Designing a nanobody against a Fictibacillus group-specific protein

The target is a group-specific protein from Fictibacillus, or possibly one domain of it. The site is a mostly helical surface with aromatic side chains among polar ones.

Target sequence: MKPSNIENYLDYLSSKGIRFEDGQVQFFLFGKHYCDASDVQVECAIEWMLKHQFGFDPSYFIELLKRLKEENAVSKKEAYHLFNRITSQSKKHA

Starting nanobody: QVQLVESGGGLVQAGGSLRLSCAASGSVSSSSIMGWYRQAPGKQRELVAAINSGGNAIYADSVKGRFTLSRDNAKNTVYLQMNSLKPEDTAVYYCNVYQRTQYWGQGTQVTVSS

Co-folded model of the target and the binder:
Amino acid sequence: MKPSNIENYLDYLSSKGIRFEDGQVQFFLFGKHYCDASDVQVECAIEWMLKHQFGFDPSYFIELLKRLKEENAVSKKEAYHLFNRITSQSKKHA
Amino acid sequence: QVQLVESGGGLVQAGGSLRLSCAASGSVSSSSIMGWYRQAPGKQRELVAAINSGGNAIYADSVKGRFTLSRDNAKNTVYLQMNSLKPEDTAVYYCNVYQRTQYWGQGTQVTVSS
């Protein structure tokens, strides 16, 4: 079978010293399936999770994917725009 | 081939607790995701909670803090502890195993009376 874009992306991260356990990798694939997300959307969510959370955070990852689908953000640019807005809104505003 | 047997459903008063069990048999992968979905009448089936073999779990927002999912890898069994139950939790609960394809249990009814 040909490797997916997600598999290539995870191999790239591994080459940078960022490795996930098999069960964590399976969560990324599960999230793709559950949220009906594209490889681009999953990769963006993983990248954002790594930048803004300490390590593997499956609840945060799934929330990012749900928001991408809700907003129909399909490109990398659209995804990061949405994630920036979400991150700003994580502050408690009454 | 994976077979799933759910148990533990029933009728309970609001504020009460139930514990669901799902035992998987057959070719269960060590990388599988096991969990629970639920479907109320007239609604779409929704994820309740999912857990990998490493113990990493996710929960629907509506059940966070009230439900706890755990997994016994030696028995290929997951347990859903449901506390502080609400009438809105009334549904058929389906066990699920995700490992390249999905496997579903027959469902177990949970009814929460007000």

Residues are numbered sequentially along each chain, without an antibody numbering scheme. The starting binder covers target F27, F30, H33 and Y34 and reaches target F56 and P58, using all three complementarity-determining regions (CDRs) and some framework. All structures and effects on binding here are computational predictions, not measurements. Each round mutates the incumbent, the best binder so far.

1. Problem: Binder Y98 sits in CDR3. What does Y98S do?

Solution: It is predicted to be strongly deleterious. The tyrosine lies against target L29, F30 and H33, whereas the serine variant cannot be placed reliably on the target. Serine is probably too small and polar to cover this patch. The starting design remains the incumbent.

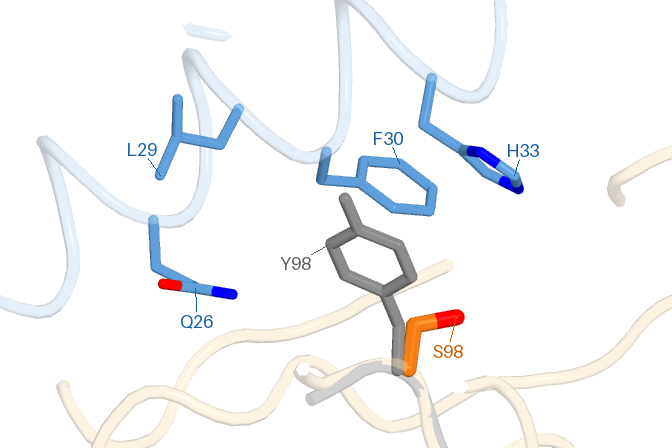
Y98S is laid onto the earlier pose, with the old side chain gray, the new one orange, and target Q26, L29, F30 and H33 blue. Each close-up shows one of several predicted models, with close polar atoms joined by dashes; the discussion ignores those that don't recur across predictions.

2. Problem: How does I33T/N56Y, spanning CDR1 and CDR2, fare?

Solution: Predicted binding is reduced, and neither mutation is kept. Binder I33 touches target Q26, F27 and F30, but threonine retains only F30. At binder position 56, tyrosine keeps target F56 and trades F27 for P58. Poorer coverage of F27 may be the cost, though neither mutation can be blamed alone.

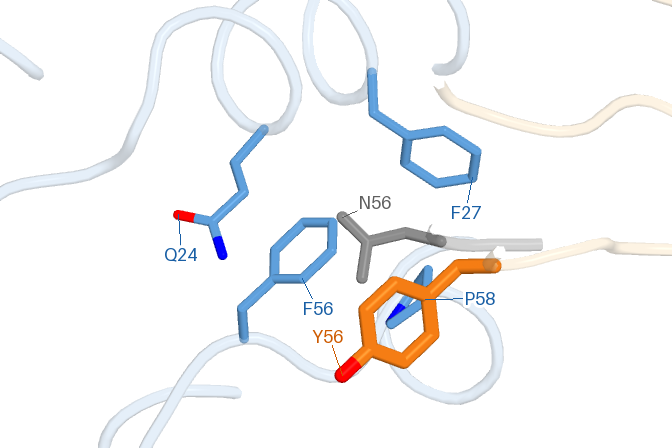
N56Y is shown with target Q24, F27, F56 and P58.

3. Problem: What happens when Q102E puts a negative charge in CDR3?

Solution: Predicted binding is improved, making this the incumbent. Glutamate preserves glutamine's hydrogen bond to target H33 and also rests against that residue. A carboxylate may be the better partner for the histidine ring. Elsewhere, binder S31 gains contact with target Q26, while binder I58 loses target I62.

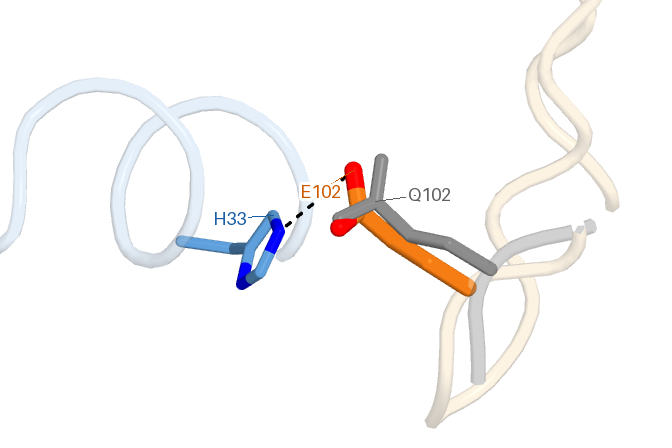
Q102E is shown beside target H33.

4. Problem: Y98R exchanges a CDR3 ring for a long, positive side chain. What follows?

Solution: Predicted binding is much weaker, so the incumbent stands. Arginine still meets target F30 and H33 but misses L29. The hydrogen bonds from binder N52 to the target G23 backbone and from binder E102 to target H33 disappear, as does the contact of binder Y37 with target Y34. Length alone seems a poor substitute for a ring.

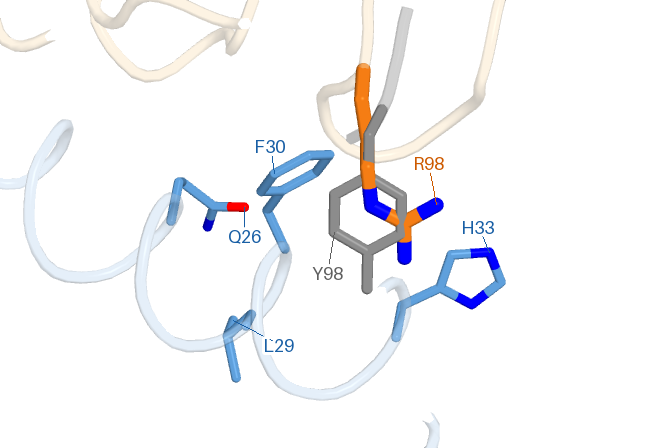
Y98R is shown with target Q26, L29, F30 and H33.

5. Problem: What is the effect of N52S/Y98D, in CDR2 and CDR3?

Solution: The pair is predicted to be highly deleterious and is dropped. Binder S52 loses the hydrogen bond to target G23 and only grazes Q26 and F30. Binder D98 forms a salt bridge with target K32 and a hydrogen bond to H33, but leaves L29 and F30. The pose shifts, moving binder I58 from target F27 to F30 and Y34. The new polar bonds apparently cannot offset the disrupted fit, although the two mutations' shares are unknown.

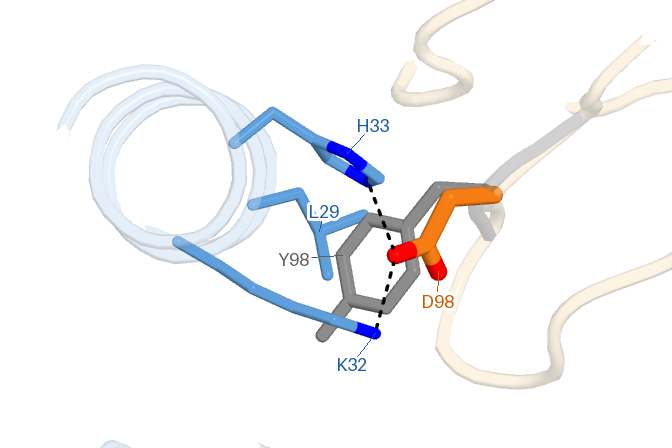
Y98D is shown with target L29, K32 and H33, the old binder laid onto the new pose.

6. Problem: How does the binder respond to I33H in CDR1?

Solution: Predicted binding is sharply reduced, and isoleucine stays. It sits against target Q26, F27 and F30, while the histidine variant yields no dependable binding arrangement. A wider, more polar side chain probably fits badly beside these phenylalanines.

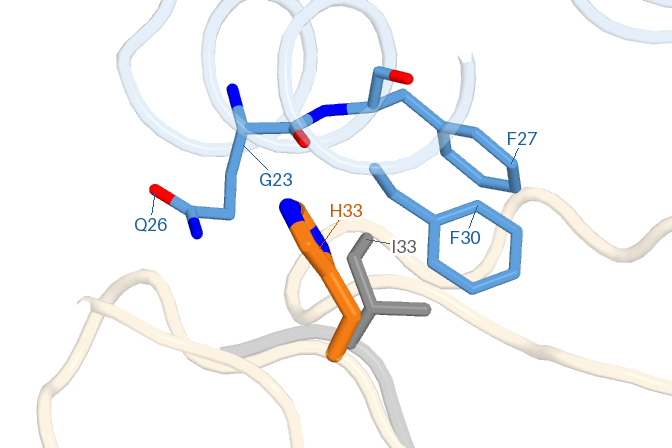
I33H is laid onto the earlier pose beside target G23, Q26, F27 and F30.

7. Problem: What does Y98T, with its short, branched side chain, do in CDR3?

Solution: It is predicted to be strongly deleterious and is discarded. The model no longer settles on a trustworthy complex. Threonine has one more methyl group than serine, but presumably still cannot span target L29, F30 and H33 as tyrosine does.

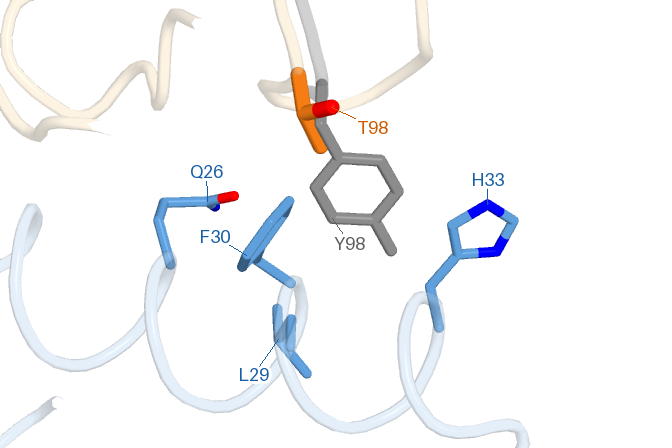
Y98T is shown with target Q26, L29, F30 and H33.

8. Problem: N52D turns a CDR2 amide into an acid. What results?

Solution: Predicted binding is stronger, and N52D joins Q102E in the incumbent. Asparagine touches target G23 and F27 and donates a hydrogen bond to the G23 backbone, whereas aspartate only brushes G23 and F56. These local contacts do not explain the gain. It may come from new hydrogen bonds linking binder Y98 to the target L29 backbone and the binder R100 backbone to target Q26, even as binder S31 leaves Q26.

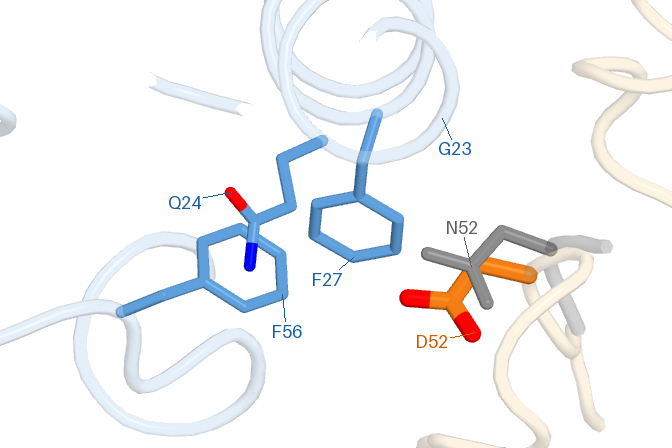
N52D is shown with target G23, Q24, F27 and F56.

9. Problem: How does Y98T fare now that the binder carries D52?

Solution: Predicted binding is again far weaker, leaving the incumbent in place. The mutation removes a tyrosine that covers target L29, F30 and H33 and bonds to the L29 backbone, and no reliable pose emerges. The CDR2 change does not appear to make the ring dispensable.

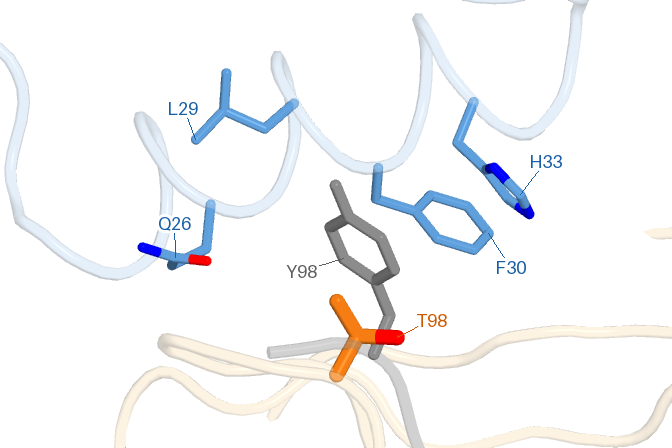
Y98T is drawn beside target Q26, L29, F30 and H33.

10. Problem: What comes of adding a ring to CDR2 with N56F?

Solution: Predicted binding is greatly reduced, so binder N56 stays. Asparagine only skims target F56 and P58. Phenylalanine leans on target P58 and S59, while binder Y37 loses target Y34. The contacts hardly explain so large an effect, but together with round 2 the result suggests that bulky rings suit this position poorly.

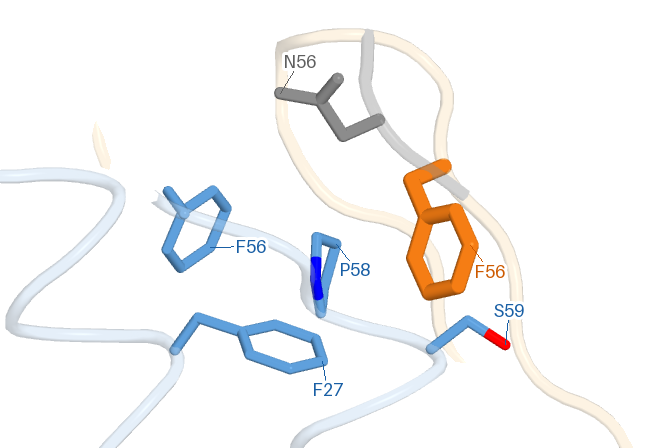
N56F is shown with target F27, F56, P58 and S59.

11. Problem: I33V shortens a CDR1 side chain by one carbon. What is the effect?

Solution: The mutation is predicted to be beneficial and enters the incumbent. Valine keeps target F27 and F30 and gives up Q26. Unlike threonine or histidine, it is wholly nonpolar, so it may preserve the useful hydrophobic contact while fitting more easily than isoleucine.

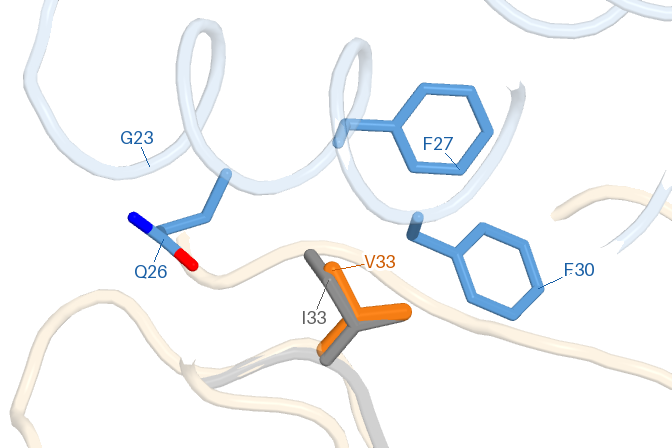
I33V is shown with target G23, Q26, F27 and F30.

12. Problem: What happens when I58L moves a side-chain branch in CDR2?

Solution: Predicted binding is weaker, and the incumbent holds. Isoleucine spans target F27, P58, S59 and I62, but leucine reaches only F27. The two are alike in size and hydrophobicity, so shape is the likely cause.

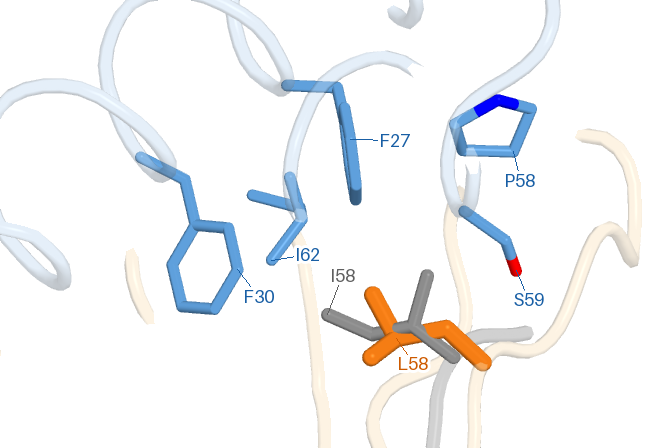
I58L is shown with target F27, F30, P58, S59 and I62.

13. Problem: What about I58M, which puts an unbranched chain at the same position?

Solution: It is predicted to be about neutral and is not carried forward. Methionine reaches the same target residues as isoleucine, perhaps because it is flexible enough to follow the surface. Contacts gained elsewhere, including a hydrogen bond from the binder Y59 backbone to target S59, bring no clear advantage.

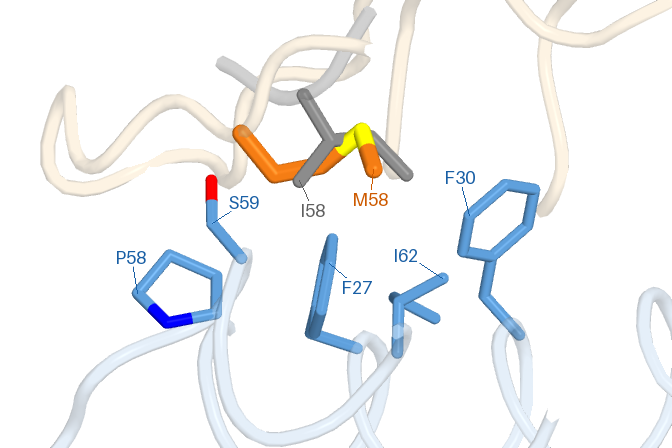
I58M is shown with target F27, F30, P58, S59 and I62.

14. Problem: D52E/Y98F lengthens the CDR2 acid and removes a CDR3 hydroxyl. How does it fare?

Solution: Predicted binding is improved, and the incumbent takes both mutations. Binder D52 makes only glancing contact with target G23, F27 and F56, whereas E52 settles against F27 and F56. Binder F98 covers target L29, F30 and H33 just as tyrosine does, so the hydroxyl appears unnecessary. Glutamate's extra reach may help, but neither mutation can be credited separately.

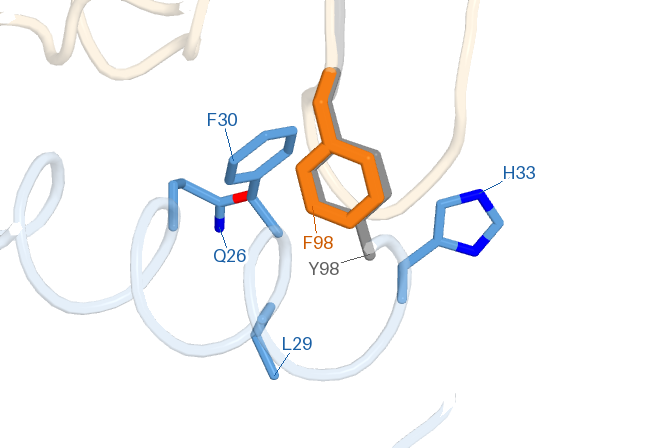
Y98F is shown with target Q26, L29, F30 and H33.

15. Problem: What does F98V, a nonpolar exchange in CDR3, do?

Solution: It is predicted to be severely deleterious, so F98 remains. Where the ring covers target L29, F30 and H33, valine scarcely reaches Q26 and F30. Binder R100 also loses its salt bridge with target E7 and its backbone hydrogen bond to target Q26. Hydrophobicity without the ring's breadth seems insufficient.

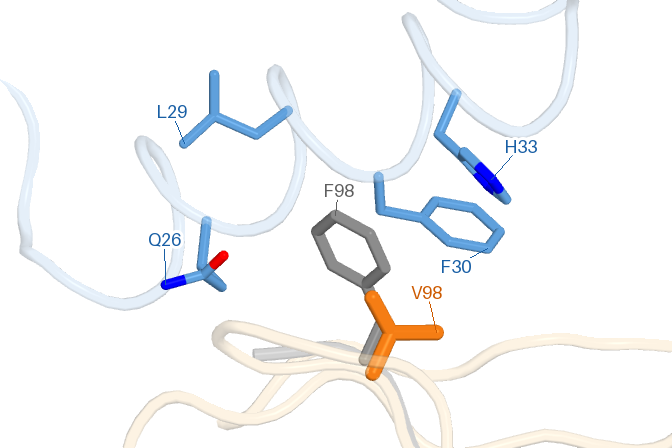
F98V is shown with target Q26, L29, F30 and H33.

16. Problem: How does S31N in CDR1 affect the design?

Solution: Predicted binding is essentially unchanged, and the incumbent keeps serine. Both side chains touch target D22, and asparagine adds G23. That extra contact appears to contribute little.

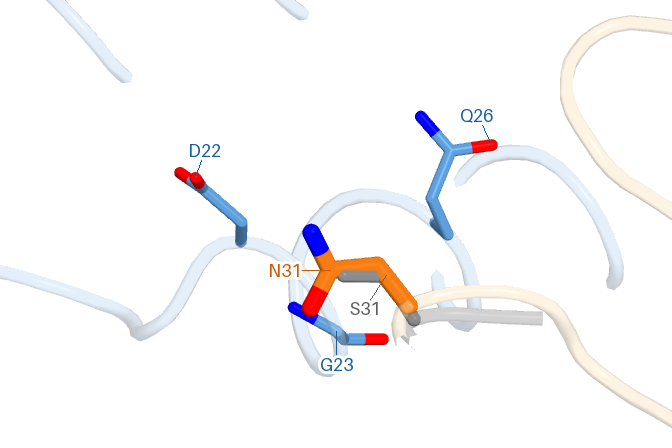
S31N is shown with target D22, G23 and Q26.

17. Problem: What follows when F98N places an amide in CDR3?

Solution: Predicted binding is far weaker, and the mutation is set aside. Asparagine loses target L29 and H33 and only grazes F30. Binder E102 also loses its hydrogen bond and close contact with target H33, suggesting that the ring helps hold neighbouring interactions in place.

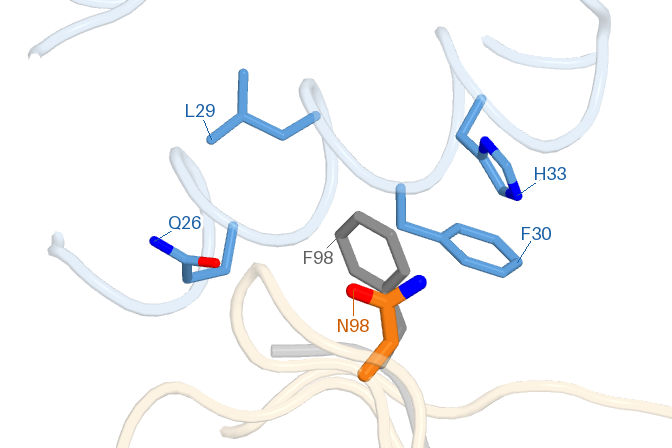
F98N is shown with target Q26, L29, F30 and H33.

The best design overall is the incumbent from round 14, carrying I33V/N52E/Y98F/Q102E. Its predicted binding is much stronger than the starting nanobody's, and its interface is modelled with confidence.

Final sequence: QVQLVESGGGLVQAGGSLRLSCAASGSVSSSSVMGWYRQAPGKQRELVAAIESGGNAIYADSVKGRFTLSRDNAKNTVYLQMNSLKPEDTAVYYCNVFQRTEYWGQGTQVTVSS

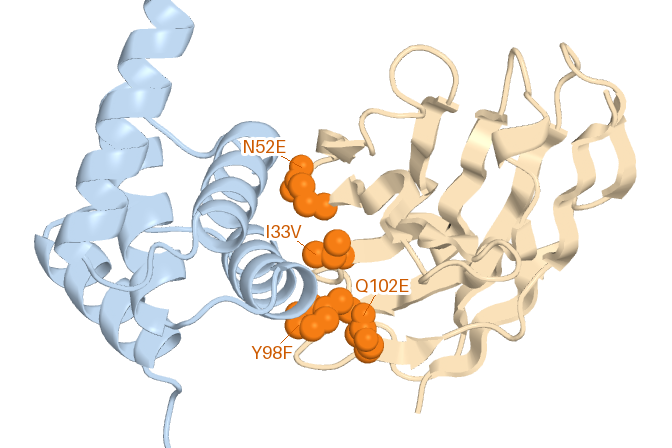
The final complex is shown with the target pale blue, the binder pale orange, and side chains that differ from the start as orange spheres.

What does this target want from a binder? Above all, the predictions favor an aromatic ring at binder position 98, either phenylalanine or tyrosine, over target L29, F30 and H33. They also favor a compact nonpolar residue at binder position 33, preferably valine, against target F27 and F30, and isoleucine or methionine at binder position 58 to span target F27, P58, S59 and I62.

Around this core, they favor glutamate at binder position 102, facing target H33, and an acidic residue at binder position 52. In the final model, binder R100 pairs with target E7, and binder framework residues Y37 and L47 meet target Y34. Binder position 31 accepts serine or asparagine.

On the binder, the predictions argue against small or charged replacements at 98, histidine and possibly threonine at 33, phenylalanine and possibly tyrosine at 56, and leucine at 58.